Target, a thioredoxin from Catellatospora: MGTVEFTTDNFVEQTSGEGITFIDFWAEWCGPCKRFAPVYERAAESHPDITFGKVDTEAQQELAAMFNIQSIPTIMAIRDDVVVYSEPGAMPDAAFTDLIKKVREIDPERLKAAKTEHEDHAH

Starting design, an 87-residue minibinder: DFKLYTVREYIRMQATSKPASLSRRQLIRRIRFLKRYLKYLKLGEEERKNTKGDVKFMKDILKQVRRMVKEAKIREARERKTGGASQ

Structure prediction before any mutation:
């Protein structure tokens, strides 16, 4: 229904399984984060089938360090256990609405392919 | 060209990056997160039926991060000896 606070304790549960989850990595001192917050919250009200999580990077320093968050806000999108978007930058309503649409429209076969491909990332 | 990563692969890429820049405490916190994720995978969800490959994957990541902790411990000990002497 609104946004959900993500912590180290609930992150895995909140980001696993079927469905779409967005994550807004933010901090109180971040002006662009505060400007983006109402955009994010309005999207959460408009898309009750999607989970909109927020990670306060000052309170959740382990999560920020785990994901190497070096610029805020950073917006991440996960669909069906696949990370489909992870970029820094606040965005206006129109751009975020378009991103949500794109995440909903991702070809399920690409998601399946991502799930079956790896174990073998030879580097 | 855009490549999608599973959450577990994304976590691997992030957890093992920049090992030299992280303190031992930060790396131990990564281990705690990874253990929590491993516990989640082992318990299995209805929508996550096969976890053997995922469990092995996370165990391998844990092994690598534990090695990074050992190296950080050595590095911190060297810095205390040289830093304490020079400051």

The site centers on a hydrophobic patch formed by target Met66 and Phe67, next to a strand running through Val82 to Ser86. The binder's N-terminal loop pairs with that strand, backbone to backbone. Its first helix lays Val7, Tyr10 and Ile11 on the adjoining nonpolar surface, and its second helix sets Phe33 against target Phe11, Val12, Leu63 and Met66. All structures here are models, and every outcome comes from a predicted interface score, not from a measured affinity. Each variant is compared with the template, the best design up to that point.

The first variant combines I11L and F57V. Ile11, in the binder's first helix, rests on target Met66 and Phe67, while Phe57, in its third helix, has no lasting contact. The pair is predicted to be neutral, and the template stays. Leu11 covers the same residues and Val57 remains unengaged. Leucine matches isoleucine in size and hydrophobicity, which probably lets it serve the same patch.

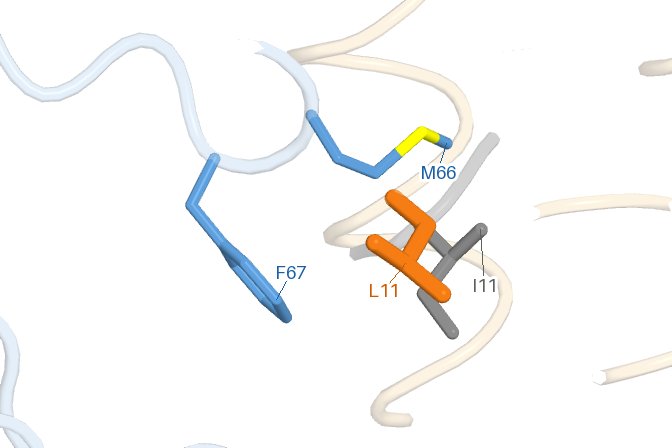
I11L beside target Met66 and Phe67, with the old side chain in gray, the new one in orange and target residues in blue. Only one of the repeated predictions is pictured each time, with dashes for its possible hydrogen bonds; the discussion ignores those that don't recur across predictions.

Next come R8K and N50D. Arg8, in the first helix, forms a salt bridge with target Glu119; Asn50, in the third, holds no steady contact. Predicted affinity is higher, and both replacements enter the template. Lys8 gives up the salt bridge and only grazes target His118, Asp50 stays clear of the target, and binder Gln14 gains contact with target Met66. The salt bridge seems dispensable, but the gain cannot be assigned to either replacement.

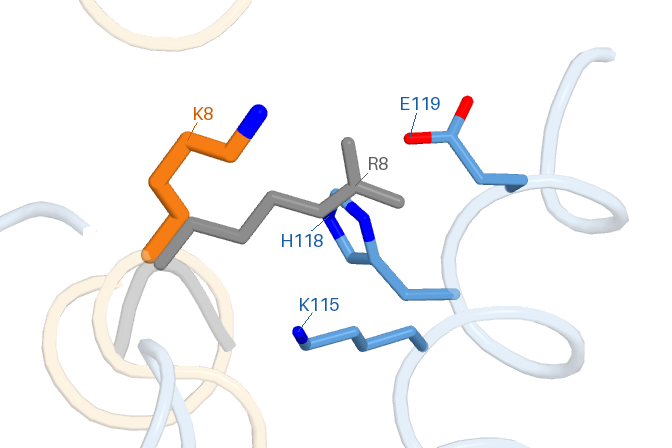
R8K with target Lys115, His118 and Glu119.

S23R and D54S alter the second and third helices at positions that do not consistently reach the target. This variant is superior by the score and becomes the template. Neither new side chain makes a steady contact, and binder Phe2 loses one with target Tyr85, so the contacts do not explain the improvement.

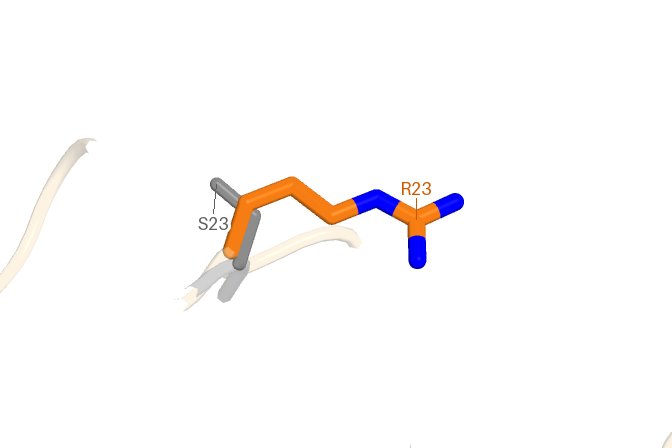
S23R, with no target residue close enough to draw.

T6Q is paired with F33P. Thr6, in the N-terminal loop, lies against target Lys115, and Phe33 sits on target Phe11, Leu63 and Met66. Predicted affinity falls sharply, and the variant is dropped. The model finds no reliable binding arrangement. Proline is the likelier culprit, since it removes an aromatic ring and interrupts the helix's backbone hydrogen bonding, though Gln6 may contribute.

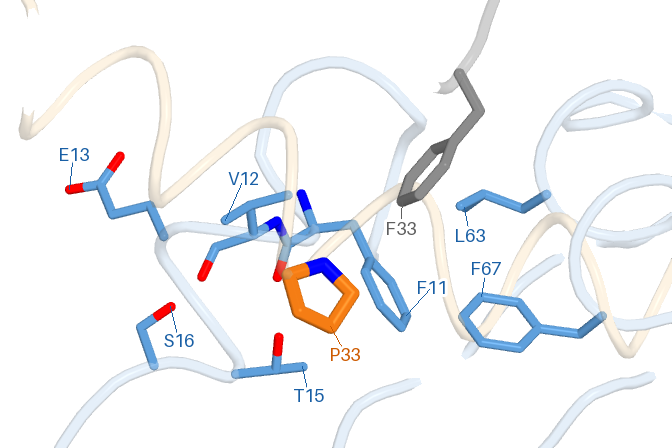
F33P laid onto the earlier design's pose, near target Phe11, Val12, Leu63 and Phe67.

In the variant with A15K and K56M, Ala15 starts out against target Met66 at the end of the first helix, and Lys56 in the third has no regular partner. The combination is predicted to be strongly deleterious. The binder can no longer be placed with confidence. A long, charged lysine may fit poorly where a methyl group met a nonpolar surface, but its effect is not separated from that of Met56.

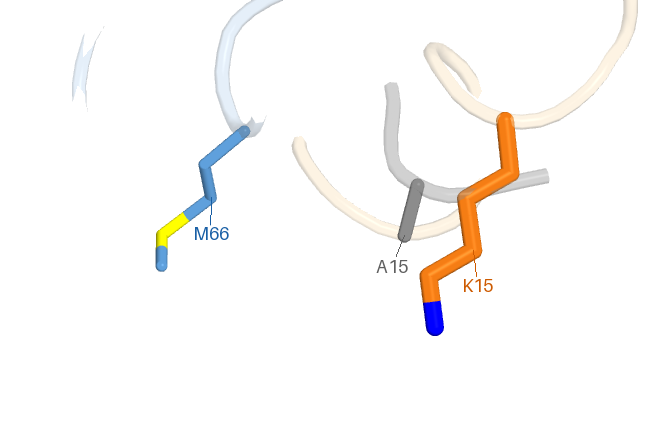
A15K next to target Met66.

K3Y and D60E replace a residue in the N-terminal loop and one in the third helix, neither in steady contact in this template. Predicted affinity is much lower. Tyr3 lies on target Tyr85 and Ser86 and hydrogen bonds to the Ser86 backbone, while Glu60 hydrogen bonds to target Gln61. The binder shifts, however, and its Phe2 trades a backbone hydrogen bond to target Arg110 for contact with target Lys102 and Ile106. The new contacts apparently come at the expense of a better overall fit.

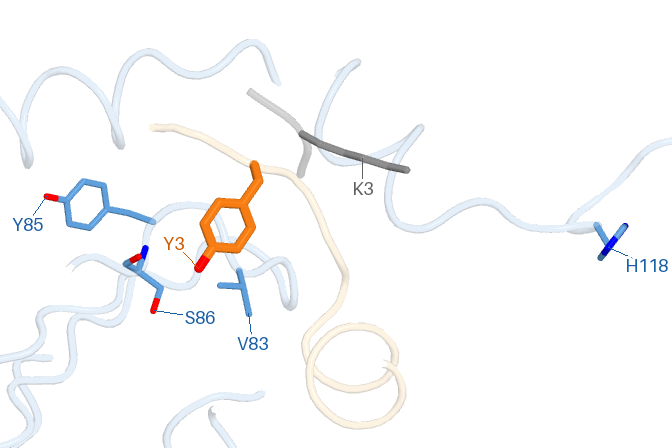
K3Y with target Val83, Tyr85, Ser86 and His118.

Y5Q is tried with F33V. The backbone of Tyr5 pairs with that of target Val83, and Phe33 again starts on target Phe11, Leu63 and Met66. Together they are expected to hurt badly. Gln5 preserves the backbone pairing. Val33 touches target Glu62, Leu63 and Met66 but no longer reaches Phe11, suggesting that valine is too short to fill the ring's space, although losing the Tyr5 side chain could also matter.

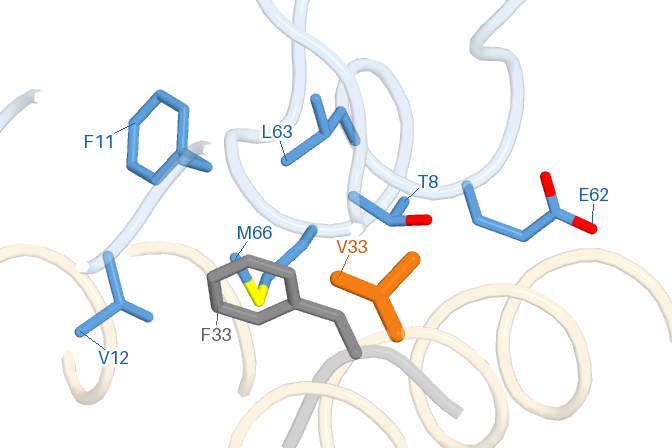
F33V among target Phe11, Glu62, Leu63 and Met66.

F33L, on its own, exchanges the ring on that same hydrophobic cluster for a large aliphatic side chain. The variant is far inferior by the score, and its position on the target is uncertain. This isolates position 33: hydrophobicity alone is insufficient in this template, and the size or flat shape of phenylalanine is probably needed. That would also fit the proline and valine results.

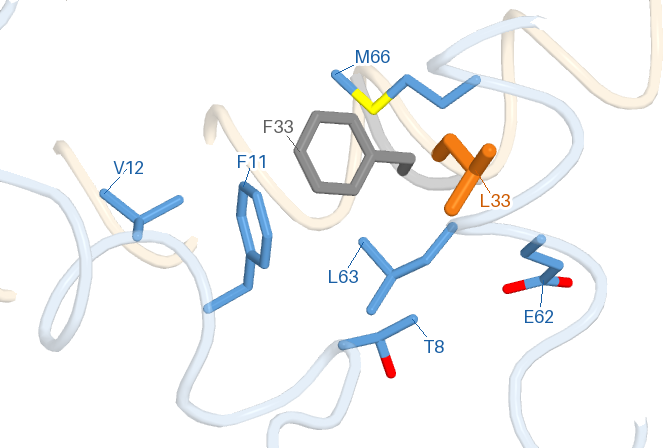
F33L among target Phe11, Val12, Leu63 and Met66.

The next replacements are F2L and F57Y. Phe2 hydrogen bonds through its backbone to target Arg110, and Phe57 still lacks a steady contact. Predicted affinity is essentially unchanged, so neither is kept. Leu2 retains the bond, which needs no particular side chain. Tyr57 lies against target Trp29 and Thr57 and hydrogen bonds to the backbone of target Ile69, while binder Gln14 and Arg23 reach target Asn68. These added contacts bring no net predicted benefit.

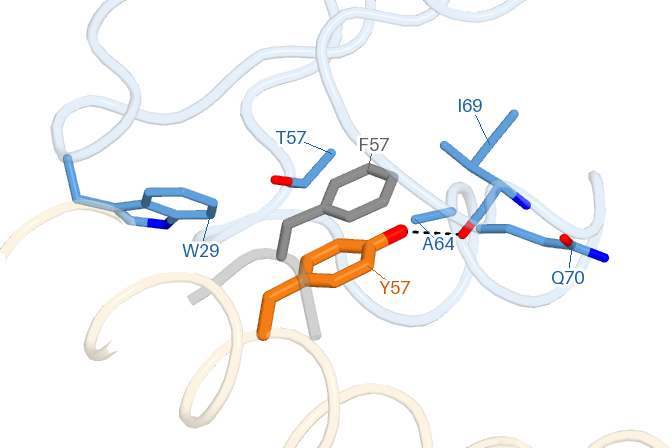
F57Y with target Trp29, Thr57, Ile69 and Gln70, the old binder laid onto the new pose.

I11M changes only the residue resting on target Met66 and Phe67. Predicted affinity decreases. Met11 touches the same residues, so the difference may lie in the quality of the fit: a flexible, unbranched chain could pack less snugly than isoleucine or leucine.

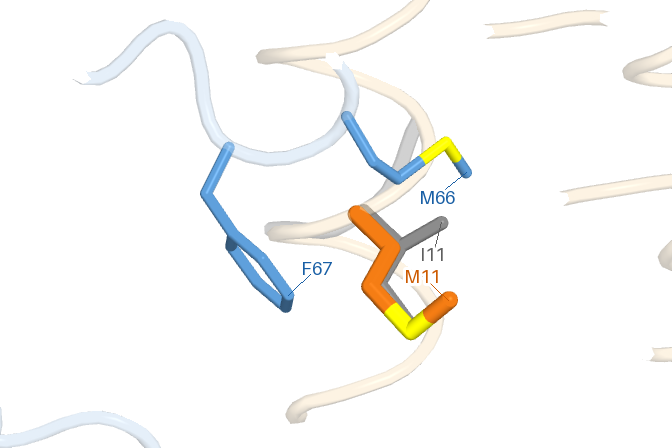
I11M against target Met66 and Phe67.

Q26W places tryptophan in the second helix, where Gln26 only brushes target Ala65. The replacement is predicted to be beneficial and joins the template. Trp26 rests on target Gln70, binder Arg23 settles against target Ala65 and Asn68, and binder Val7 gains contact with target Phe67. The broad indole probably spans a gap that glutamine left open and helps seat the helix along this target loop.

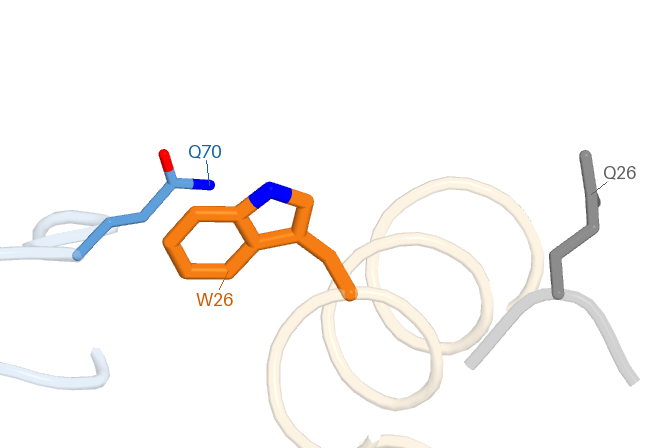
Q26W with target Gln70, the old binder laid onto the new pose.

E9Y and I11T both fall in the first helix. Glu9 has marginal contact with target Ala114, and Ile11 covers target Met66 and Phe67. Predicted affinity drops steeply, and no dependable complex emerges. Threonine is smaller and more polar than isoleucine and would cover the patch poorly, but the bulky Tyr9 could equally be responsible.

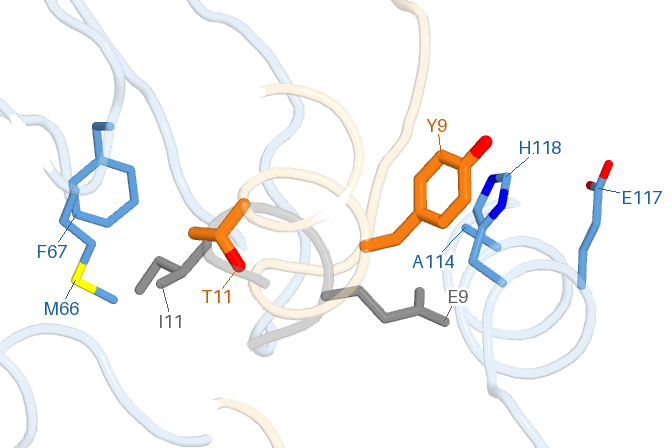
I11T and E9Y with target Met66, Phe67, Ala114, Glu117 and His118.

I11K is combined with R23Q. Ile11 has its usual partners, while Arg23 now lies along target Ala65 and Asn68, hydrogen bonding to Asn68 and to the backbones of target Ala65 and Ile69. The variant is inferior by the score. Lys11 still touches target Met66 and Phe67, presumably with its aliphatic stem, but binder Tyr10 loses target Met76. Gln23 keeps only the Asn68 interactions. Either a charge beside the nonpolar patch or the loss of arginine's reach to the backbone could account for the decline.

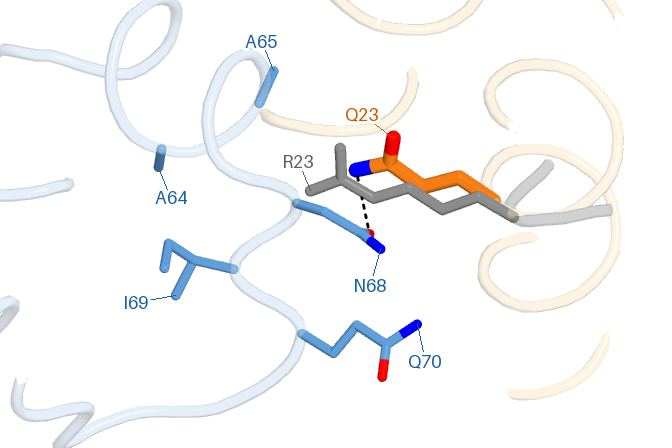
R23Q with target Ala65, Asn68, Ile69 and Gln70.

Y5D accompanies another use of E9Y. Tyr5 pairs by its backbone with target Val83, and Glu9 just reaches target Ala114. The pair is predicted to be highly deleterious, leaving the binder without a well-defined placement. Aspartate favors strands poorly and would bring negative charge near target Asp81. Still, Tyr9 is common to this variant and the one with I11T, so neither replacement can be blamed alone.

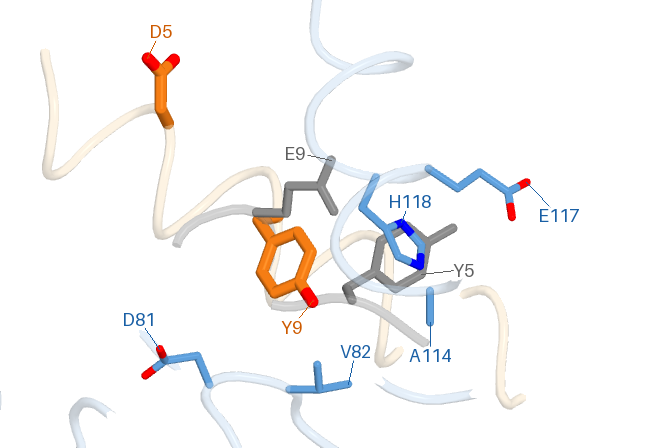
E9Y and Y5D with target Asp81, Val82, Ala114, Glu117 and His118.

P19S changes a proline at the start of the second helix that makes no steady target contact. Predicted affinity is far lower. Ser19 is also out of contact, but the binder moves: its Val7 leaves target Phe67, its Gln14 slides from target Asn68 to Phe67, and its Arg23 loses the bond to the target Ala65 backbone. Proline's rigidity may help position the helices in this template.

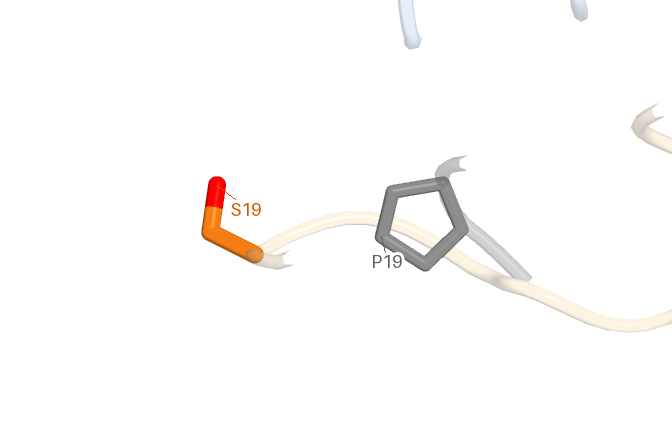
P19S, the old binder laid onto the new pose, with no target residue near enough to draw.

G53S adds a side chain in the third helix, where Gly53 lies just within reach of target Trp29, beside the thioredoxin active-site cysteines. It is expected to hurt substantially. Ser53 presses on Trp29, while binder Glu46 loses its salt bridge to target Arg35 and binder Asp50 its hydrogen bond to the target Gly31 backbone. Even this small side chain seems to push the helix off the surface.

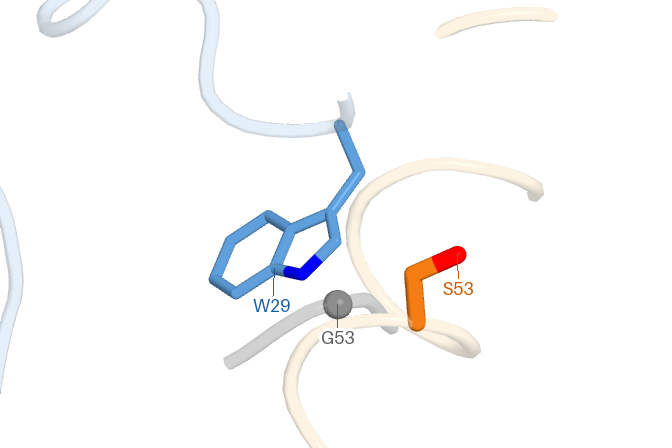
G53S against target Trp29.

P19S is now tested together with L41S, in the loop after the second helix. Neither Pro19 nor Leu41 has a regular target partner. Predicted affinity increases, and both serines are carried forward. Neither makes a steady contact. Since P19S alone was strongly unfavorable in the same template, L41S makes the difference in this background, and proline cannot be indispensable. An effect on how the helices sit together is possible, but the contacts leave the reversal unexplained.

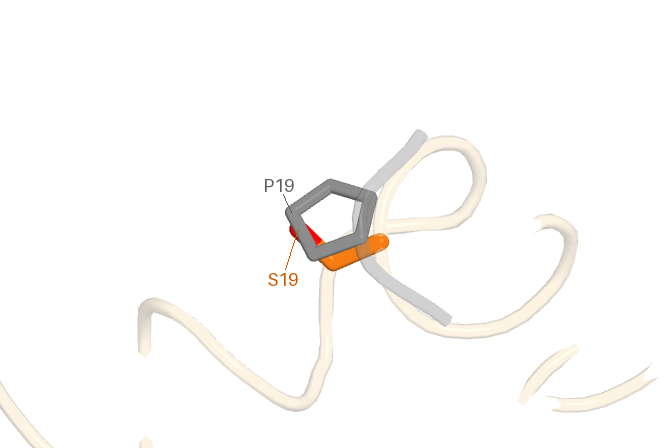
P19S, with no target residue within drawing distance.

E46D and I61T shorten side chains in the third helix. Glu46 forms the salt bridge with target Arg35, and Ile61 rests on target Ala64 and Ala65. The variant is about level by the score, and the template is retained. Asp46 loses the bridge and Thr61 only skims target Ile69, while binder Lys56 gains a salt bridge to target Glu58. The new pairing may offset the losses, or the original contacts may contribute little.

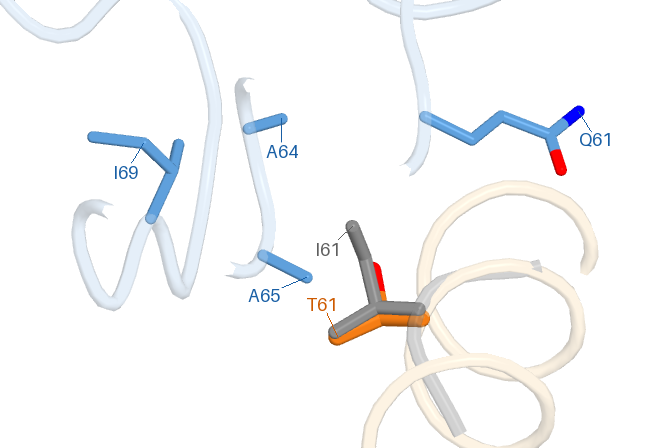
I61T with target Gln61, Ala64, Ala65 and Ile69.

The best design overall carries R8K, N50D, S23R, D54S, Q26W, P19S and L41S. Its predicted affinity is far higher than that of the starting design, and its interface is modelled with confidence.

Final sequence: DFKLYTVKEYIRMQATSKSASLRRRWLIRRIRFLKRYLKYSKLGEEERKDTKGSVKFMKDILKQVRRMVKEAKIREARERKTGGASQ

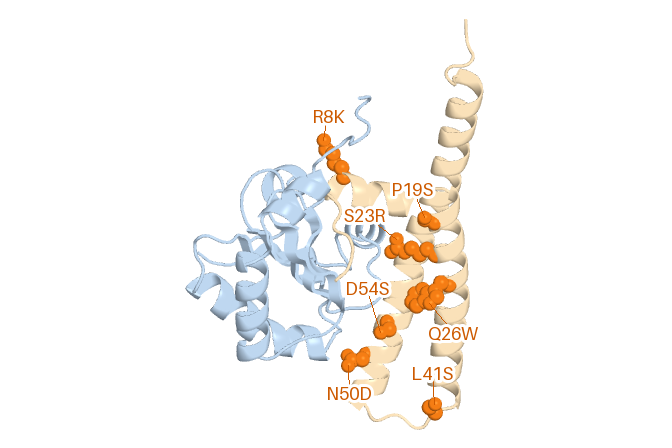
The final complex, with the target in pale blue, the binder in pale orange and side chains that differ from the start as orange spheres.

The predictions favor a binder that pairs its backbone with target Val83 and Asp81 through positions 5 and 7 and covers the neighboring nonpolar surface with Leu4, Val7, Tyr10 and Ile11. Over target Met66 and Phe67, position 11 suits a branched hydrophobic residue, isoleucine or apparently leucine. Along target Ala65 to Gln70, the models favor a large aromatic at 26 and a long hydrogen-bond donor, arginine, at 23, with Gln14 also bonding to target Asn68. In the final model the third helix adds Phe57 against target Trp29 and the Ile69 to Ile72 loop, and Asp50 bonded to the target Gly31 backbone. That close approach appears to need glycine at 53. Phenylalanine is the safest choice at 33, where every variant tried scored far lower, although it has no steady target contact in the final model.

The predictions disfavor methionine at 11, a side chain at 53 and smaller residues at 33. With less certainty, because they came in pairs, they also argue against polar residues at 11, lysine at 15, tyrosine at 3 or 9 and the loss of Tyr5. The salt bridges from positions 8 and 46 look expendable, while residues away from the target, such as 19 and 41, can sway predicted affinity and are best judged in combination.